The difficulty with this site is that it is two surfaces in one. Much of it is greasy, with tryptophan, leucine and proline side chains that reward a binder for burying nonpolar groups against them. Threaded through that are acidic residues, an arginine, a histidine and several glutamines and asparagines, which lose out if they are covered by something that cannot answer their charge or polarity. A binder has to do both jobs from the same few helix turns. The target is an HTH marR-type domain-containing protein from unclassified Novosphingobium, and the binder is an 86-residue helical minibinder. Everything below, structures and outcomes alike, was computed; nothing was measured.

Target sequence: MFGEPAWDMLLELFVMRMQGSRVRIKNACIAASVPATTALRWIGLLEEHGLIIRSDDTVDHRVRWIELTDQAFHTMYDLLLEQALNDRAAAAADEPGERARSSAGGRR

Starting binder sequence: NEYKEELEVNKAYLKRTYKRYKKFIKKNNLKEMETLLKFMSALIEFIEVALDSELSDKEYKKILKSVEKLIKKFQRSFKKAKKEVQ

Modelled complex:
Amino acid sequence: MFGEPAWDMLLELFVMRMQGSRVRIKNACIAASVPATTALRWIGLLEEHGLIIRSDDTVDHRVRWIELTDQAFHTMYDLLLEQALNDRAAAAADEPGERARSSAGGRR
Amino acid sequence: NEYKEELEVNKAYLKRTYKRYKKFIKKNNLKEMETLLKFMSALIEFIEVALDSELSDKEYKKILKSVEKLIKKFQRSFKKAKKEVQ
């Protein structure tokens, strides 16, 4: 039960796209770690915004596939790269935000 | 439920920030940033769906952490775009 529900679904789609694979809708719902109806609404919103596309399996029409669009994939790549760069900078520095504590106080 | 209250606060922030980002992106013709707006819109609607759902406190807490993390990513991406326009 690690991860963040909305992000975990997007990350699963991203990882699978990097591997050249599509994701079954039911598996994307499992990755979201929320009730299936909520996950299906999330998928619908992503599709409505042009971030994923759906396709039916050509052999077994009961199978429904989803995958990130090219635009969504590249945007996620940039977001993940920026996170990795920030994590590396934070590890190398003494937490720049913490050092710039000109108004620091124990407000508890 | 404090997690739901924080999700409401983050939704309001995202709505205001979406308008500000959209205005900047359109003004500066930053076509590659338009997909970021789509992610922000989808996240706003997802928060609305989550708030209308009867989820456990644990699930709301996870959603809140995901939202806060995504907001930070959006902010960093936008800050980079602002520096490049200058």
């Amino acid at each position: 039960m690690f991860g963040e529900p909305a992000w975990d679904m997007l990350l699963e789609l991203f990882v699978m796209r990097m591997q050249g694979s599509r994701v079954r809708i039911k598996n994307a719902c499992i990755a979201a770690s929320v009730p299936a109806t909520t996950a299906l609404r999330w998928i619908g919103l992503l599709e409505e915004h042009g971030l994923i596309i759906r396709s039916d399996d050509t052999v077994d029409h009961r199978v429904r596939w989803i995958e990130l669009t090219d635009q969504a994939f590249h945007t996620m790549y940039d977001l993940l790269l920026e996170q990795a760069l920030n994590d590396r900078a934070a590890a190398a520095a003494d937490e720049p935000g913490e050092r710039a504590r000109s108004s620091a106080g124990g407000r508890r | 439920n404090e997690y739901k209250e924080e999700l409401e606060v983050n939704k309001a922030y995202l709505k205001r920030t979406y308008k500000r980002y959209k205005k900047f992106i359109k003004k500066n013709n930053l076509k590659e940033m338009e997909t970021l707006l789509k992610f922000m819109s989808a996240l706003i609607e997802f928060i609305e769906v989550a708030l209308d759902s009867e989820l456990s406190d644990k699930e709301y807490k996870k959603i809140l952490k995901s939202v806060e993390k995504l907001i930070k990513k959006f902010q960093r991406s936008f800050k980079k775009a602002k520096k490049e326009v200058q």

In the starting model, the binder used its second and third helices. On helix 2, binder F39 sat among target L10, L51, A72, T75 and M76, while binder F46 packed against target A6 and W42. Binder E45 hydrogen-bonded to target H49 but also lay close to target E48, which carries the same charge. On helix 3, binder I63 covered target P5 and V34, binder L70 and K73 lay against target W7, binder K69 formed a salt bridge with target E4, and binder R76 rested on target N86. Each design below was compared with the current lead, which at the outset was this starting binder.

The first design combined three mutations, S41N, E45Y and K62I, and it came out behind the starting binder in the prediction, so the lead did not change. Before the change, S41 only grazed target H49, E45 packed on target L45 and hydrogen-bonded to H49, and K62 lay on target P5. Afterwards the model gave no placement reliable enough to read contacts from. Swapping E45 for tyrosine removed a negative charge near target E48 but also the glutamate that had bonded to H49. With three changes at once, the loss can't be pinned on any one of them.

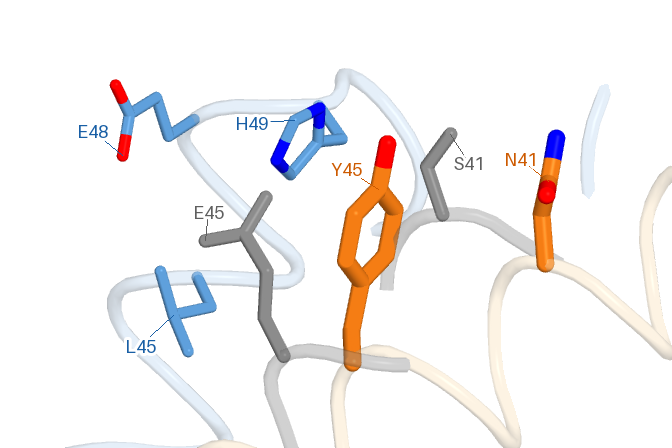
Close-up of E45Y and S41N near target L45, E48 and H49, with the old side chains in gray, the new ones in orange and the target's residues in blue. In every panel, a dashed line is a polar contact in that particular model; the text goes by what most predictions agree on, which may be fewer bonds.

The next design carried a single mutation, E45I, and it also underperformed the current lead in silico, so the starting binder was kept. Glutamate at this helix 2 position had packed on target L45 and hydrogen-bonded to H49, despite its like-charged neighbor E48. Isoleucine has a nonpolar side chain that cannot make that hydrogen bond, which may be part of the cost. The modelled complex was too uncertain to show what replaced it.

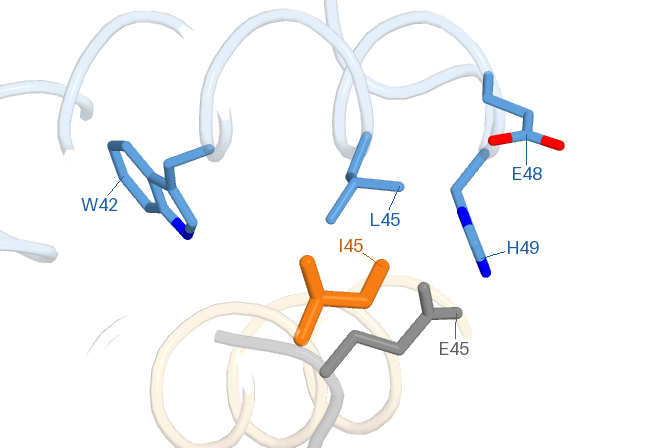
Close-up of E45I with target W42, L45, E48 and H49.

L43P, E45L and K58Q were made together, and this design was expected to reduce affinity relative to the current lead, which stayed in place. Neither L43 nor K58 had a steady contact with the target, whereas E45 had its packing on target L45 and its bond to H49. Once again no trustworthy interface emerged. Proline generally disrupts a helix when placed inside one, so L43P may have disturbed helix 2, but the design doesn't separate that from the loss of E45.

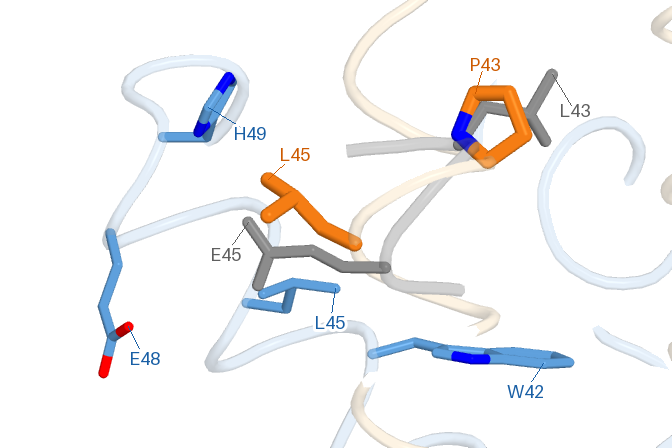
Close-up of E45L and L43P with target W42, L45, E48 and H49.

R76A was tested alone, and it came out far ahead in the prediction, so it became the current lead. The arginine, on helix 3, had packed on target N86; the alanine did little more than brush target E82. Elsewhere, binder F46 picked up a contact with target T38 and binder K69 one with target W7, while binder L55 let go of target P35. Losing a long charged side chain that had only a packing contact to show for itself may have let the rest of the interface settle better, though the contacts alone don't account for so large a gain.

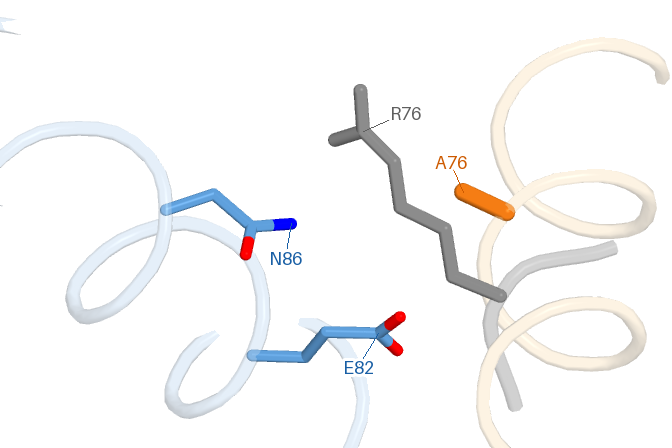
Close-up of R76A with target E82 and N86.

L43V was then tried on that lead, and it fell far behind in the prediction, so the alanine-76 version was kept. L43 is on helix 2 and touched target W42 only lightly. With valine there, the model no longer produced a dependable complex. The change is small and nonpolar to nonpolar, and so slight a contact doesn't explain so large a loss.

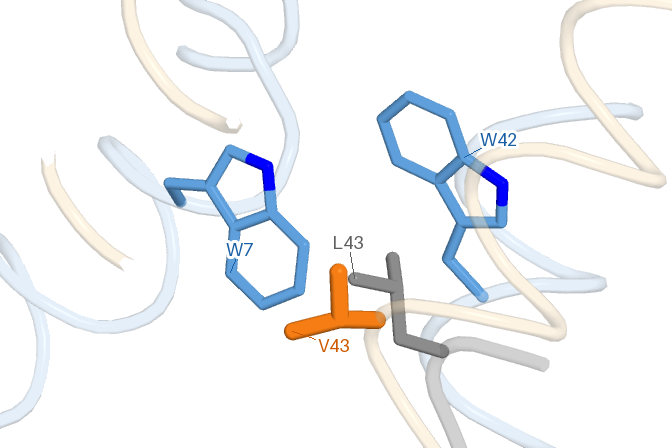
Close-up of L43V with target W7 and W42.

E45S came next, and it underperformed the current lead by a wide margin in silico, so it was not carried forward. In the lead, E45 packed on target L45 and H49 and hydrogen-bonded to H49, with target E48 still close by. Serine is much shorter and uncharged, so it may have been unable to keep that link to H49. That is only a guess, because no reliable interface was left to inspect.

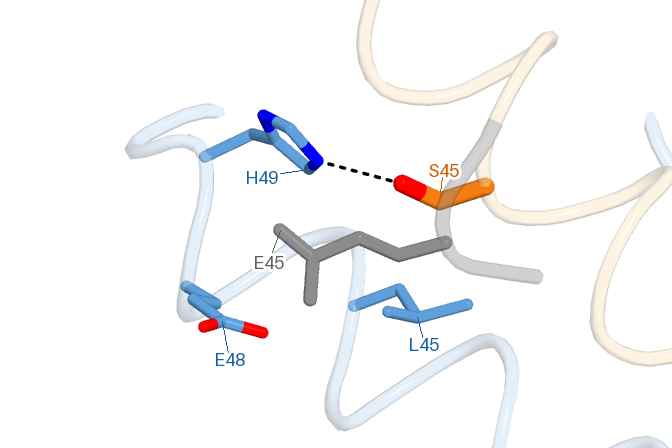
Close-up of E45S with target L45, E48 and H49.

K73L was a single mutation on helix 3, and it was expected to enhance affinity by a large margin, so it became the current lead. Lysine at 73 had packed on target W7 and hydrogen-bonded to target Q83. Leucine gave up the hydrogen bond but packed on both W7 and Q83. A nonpolar side chain is a natural partner for the greasy face of a tryptophan, and that probably outweighed the lost bond.

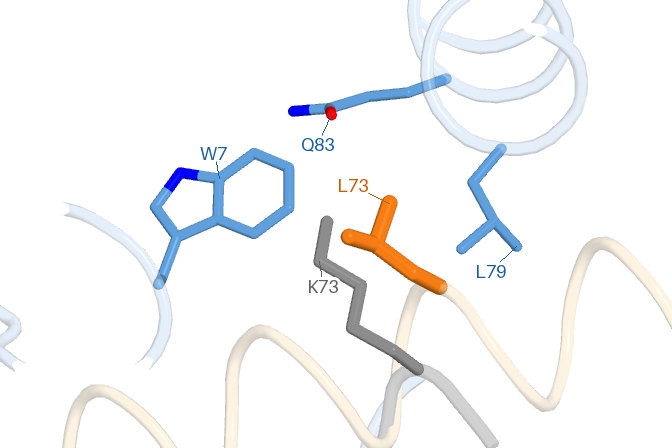
Close-up of K73L with target W7, L79 and Q83.

S41L, F46M and K83R were introduced together, and the design came out ahead in the prediction, a plain gain rather than a huge one, and took over as the current lead. On helix 2, L41 now packed on target H49, which S41 had only grazed. M46 kept target A6 and W42, exchanged L45 for L46, and its backbone hydrogen-bonded to W42. Near the end of helix 3, R83 formed a salt bridge with target E82, where K83 had made no steady contact. Binder E45 also packed on H49. Each change has a plausible benefit, but the design doesn't say which of them mattered.

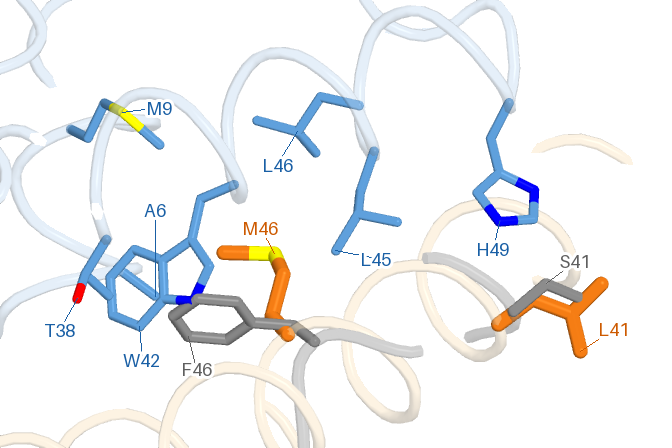
Close-up of F46M and S41L with target A6, M9, T38, W42, L45, L46 and H49.

K80R was tried on that lead, and the prediction put it level with the lead, which was left unchanged. K80 had packed on target E82, and R80 formed a salt bridge with the same residue. At the same time R83 lost its own salt bridge to E82, while A76 gained a contact there. One positive charge seems to have stood in for another at a single acidic residue, which would fit the lack of net change.

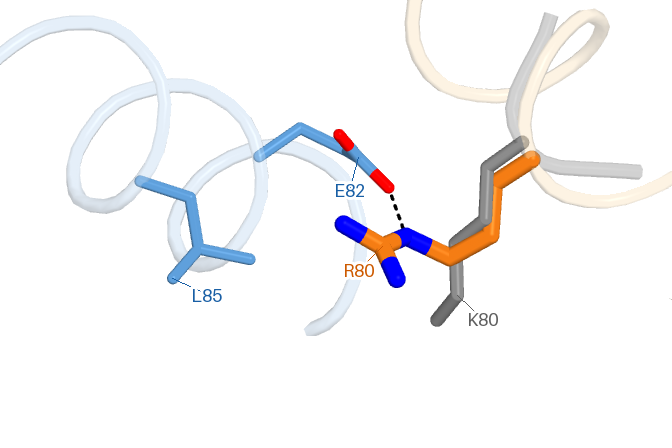
Close-up of K80R with target E82 and L85.

E45S was tested again, now on the updated lead, and this time it was predicted to bind about as well as the lead, so nothing was carried forward. Serine kept the packing on target L45 but lost the packing and hydrogen bond to H49, along with the awkward closeness to E48. Binder S66 also lost a hydrogen bond to the backbone of target A6. The same mutation had been heavily penalized in the earlier background, so the glutamate's bond to H49 can't be essential in every context. Losing a favorable contact and an unfavorable one together may roughly balance here.

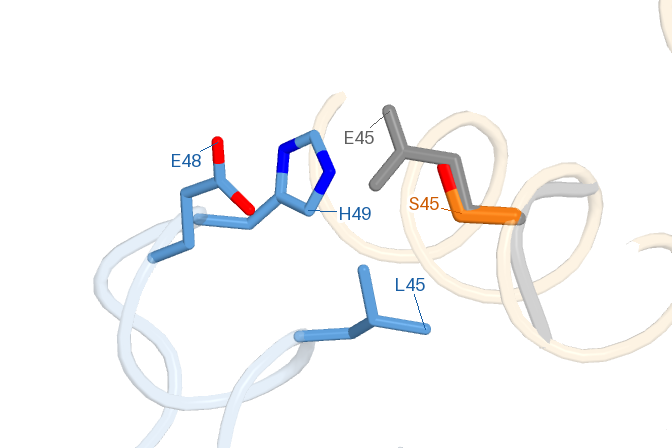
Close-up of E45S with target L45, E48 and H49.

A42N was a single helix 2 mutation, and it underperformed the current lead in silico, so alanine stayed. A42 had simply packed on target H49. Asparagine looked busier, with a hydrogen bond to the backbone of L45 and packing on L46, H49 and L51, and binder K62 and S66 gained contacts with target G3 and the backbone of E4. Binder M46, however, lost its contact with L46. Setting a larger, polar side chain among leucines may have cost more than the extra contacts returned.

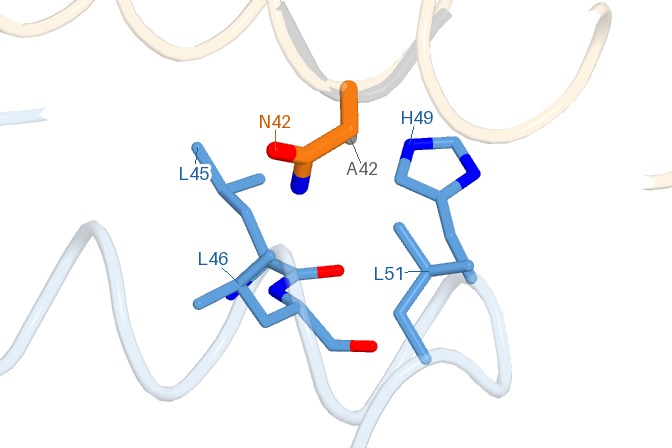
Close-up of A42N with target L45, L46, H49 and L51.

I63R swapped a nonpolar helix 3 residue for a charged one, and it came out far behind in the prediction, so the lead stood. I63 had packed on target P5, V34 and W42. R63 gained a salt bridge to target E4 and kept P5, but lost V34 and W42, and the whole binder shifted on the target. Binder F39 moved onto W7, S66 and K69 reached target F2, and A42, M46 and L55 each lost a contact. A charged group is a poor replacement for a nonpolar one beside proline, valine and tryptophan, and the new salt bridge evidently didn't make up for it in the model.

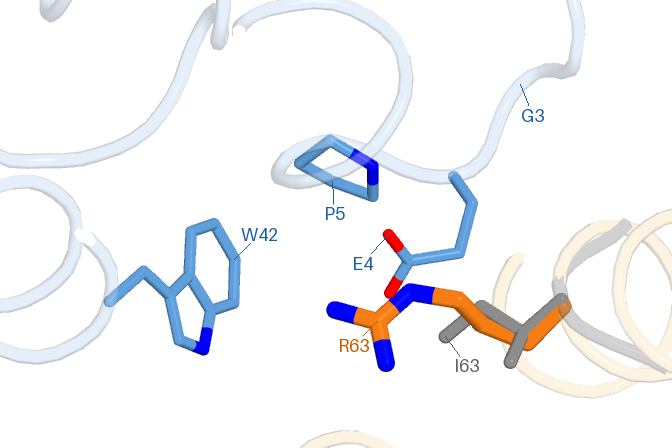
Close-up of I63R with target G3, E4, P5 and W42, the old binder laid onto the new pose.

L41E changed one of the residues introduced in the current lead, and it matched that lead in the prediction without improving on it, so leucine was retained. L41 packed on target H49; E41 packed there too and added a hydrogen bond, while binder K62 reached target F2. Histidine can accept either a nonpolar or a polar neighbor, which may be why the exchange was neutral.

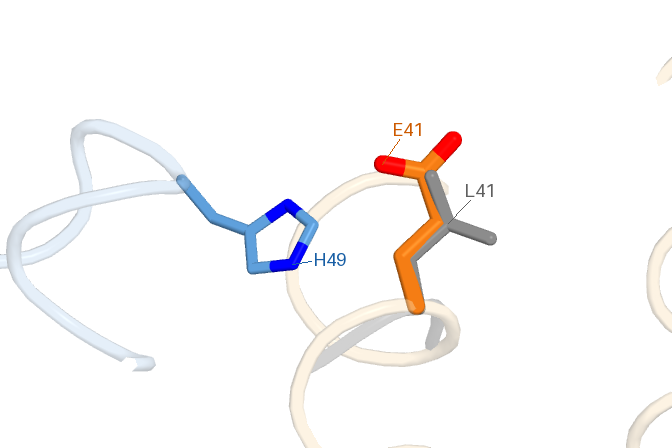
Close-up of L41E with target H49.

E68P, L73I and F74H were combined on helix 3, and the design was expected to reduce affinity greatly, so it was dropped. E68 had no steady contact with the target, and neither did P68. I73 kept target W7 but exchanged Q83 for L79, while H74 lost the contact F74 had made with L79. Binder L36 picked up L79, A42 let go of H49, and S66 lost its hydrogen bonds to the backbones of A6 and W7. A proline within helix 3 is a likely source of trouble, but the three changes were never separated.

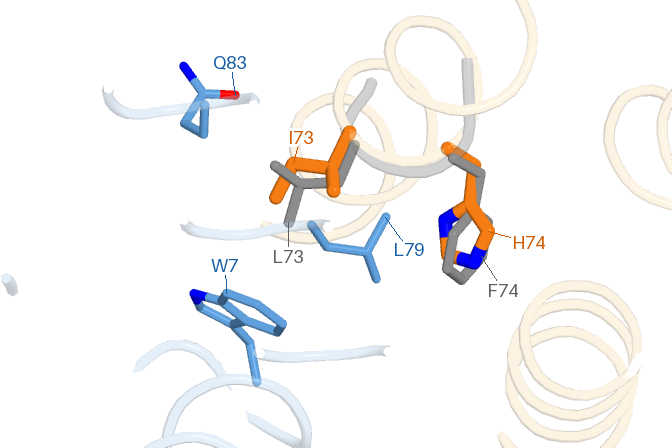
Close-up of L73I and F74H with target W7, L79 and Q83.

E5Q, Y13N and K62Q were made together, and the result was on par with the current lead in silico, so the lead was kept. Positions 5 and 13 are on helix 1 and had no steady target contact before or after. K62 had packed on target P5, and Q62 packed on P5 and G3. The swaps at 5 and 13 faced no target residue, and the one at 62 kept its main contact, which fits an even result.

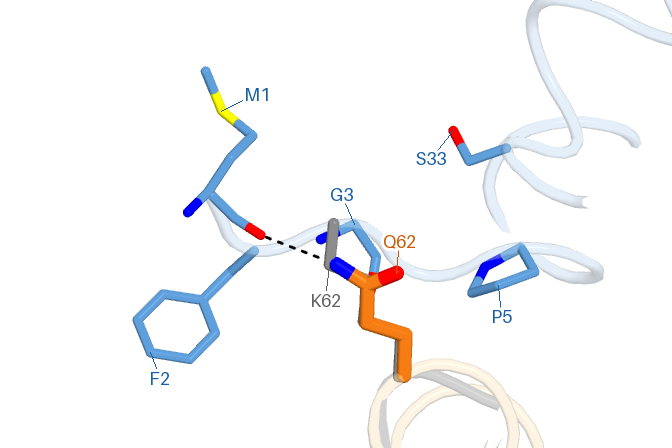
Close-up of K62Q with target M1, F2, G3, P5 and S33.

L73M tested another nonpolar side chain at position 73, and the prediction separated it little from the current lead, so leucine stayed. L73 packed on target W7 and Q83; M73 kept both and added L79 and L80. Both side chains are nonpolar and similar in size, so W7 was probably served about equally well, and the extra contacts brought no predicted gain.

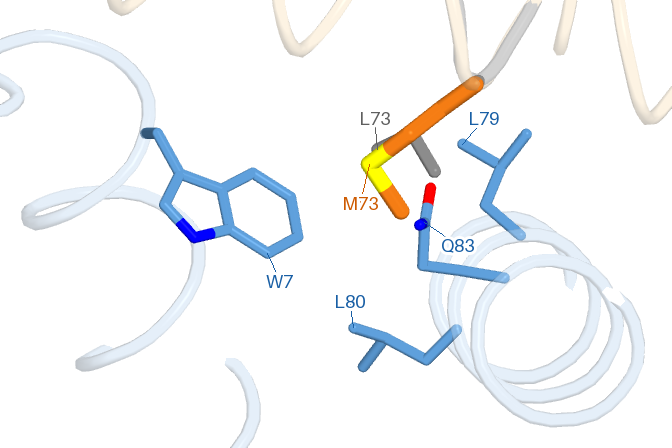
Close-up of L73M with target W7, L79, L80 and Q83.

L41A trimmed position 41 back, and it too was predicted to be roughly equal to the current lead, which was not replaced. L41 had packed on target H49, while A41 scarcely reached it, and binder E45 lost its packing on H49 as well. Leucine, glutamate and alanine all came out alike here, so contact with H49 from this position seems to matter little in the model.

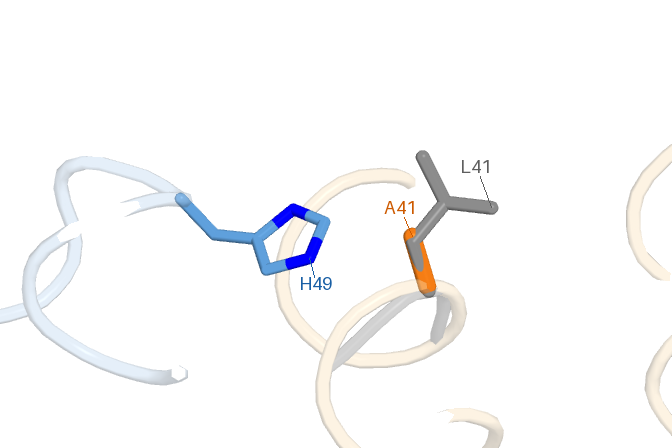
Close-up of L41A with target H49.

K72L replaced a charged helix 3 residue with a nonpolar one, and no meaningful difference from the current lead was predicted, so lysine was kept. Neither side chain had a steady contact with the target. With no partner across the interface, a change in polarity had little to act on.

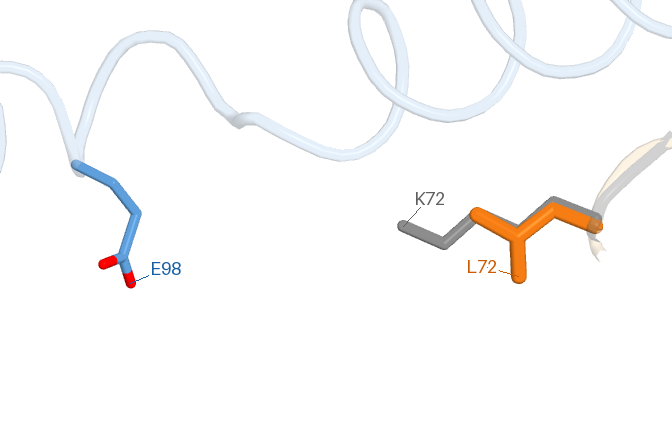
Close-up of K72L with target E98.

V49E put a negative charge on helix 2, and it finished about even with the current lead in the prediction, so valine remained. V49 had packed on target R41 and W42. E49 kept both and added a salt bridge to R41, while binder S66 lost its hydrogen bond to the backbone of A6. R41 already had a salt bridge with binder D52 in the lead, so a second acid may have added little.

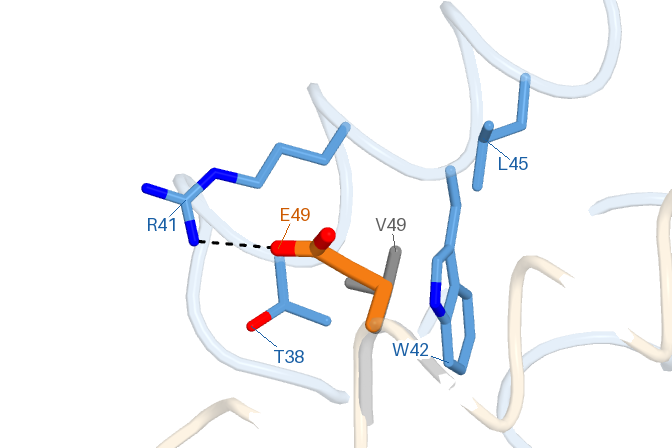
Close-up of V49E with target T38, R41, W42 and L45.

That leaves the design with S41L, F46M, K73L, R76A and K83R as the best overall, predicted to be far stronger than the starting binder.

Final binder sequence: NEYKEELEVNKAYLKRTYKRYKKFIKKNNLKEMETLLKFMLALIEMIEVALDSELSDKEYKKILKSVEKLIKLFQASFKKAKREVQ

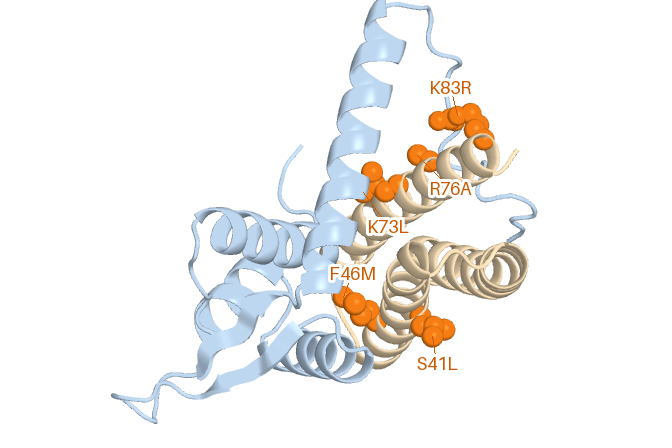
The whole final complex, with the target in pale blue, the binder in pale orange and the side chains that differ from the start shown as orange spheres.

Taken together, the predictions favor a binder that gives this target nonpolar side chains where it is greasy and saves charge for where the target has an opposite charge. Position 73, facing W7, favored leucine over lysine, with methionine just as good. Position 63, against P5, V34 and W42, should stay nonpolar, since arginine cost a great deal even with a salt bridge to E4. F39, in its pocket of L10, L51, A72, T75 and M76, and L70 on W7 look like parts of the same nonpolar core, though neither was tested.

Small side chains were favored at two places: alanine over arginine at 76, and alanine over asparagine at 42. Leucine at 43 is worth keeping, because even valine was heavily penalized, for reasons the contacts don't show. Methionine at 46 and arginine at 83 arrived with L41 in one successful design, so their separate value is unknown.

For charge, a positive residue near E82 makes sense, and lysine and arginine were equivalent at 80. K69 opposite E4 and D52 opposite R41 follow the same logic, but were never varied. Position 45 depends on its surroundings: glutamate is the safe choice, serine was harmful in one background and neutral in another, and isoleucine was unfavorable. Tyrosine and leucine there appeared only in losing combinations. Positions 41, 49 and 72 tolerated what was tried singly, and glutamine at 62 did no harm in its group, so these are places to adjust other properties rather than to look for affinity. The things to avoid are a charge buried against the proline and tryptophan surface, extra polar bulk at 42 and, more tentatively, proline inside either contacting helix, since both prolines were tried only alongside other changes.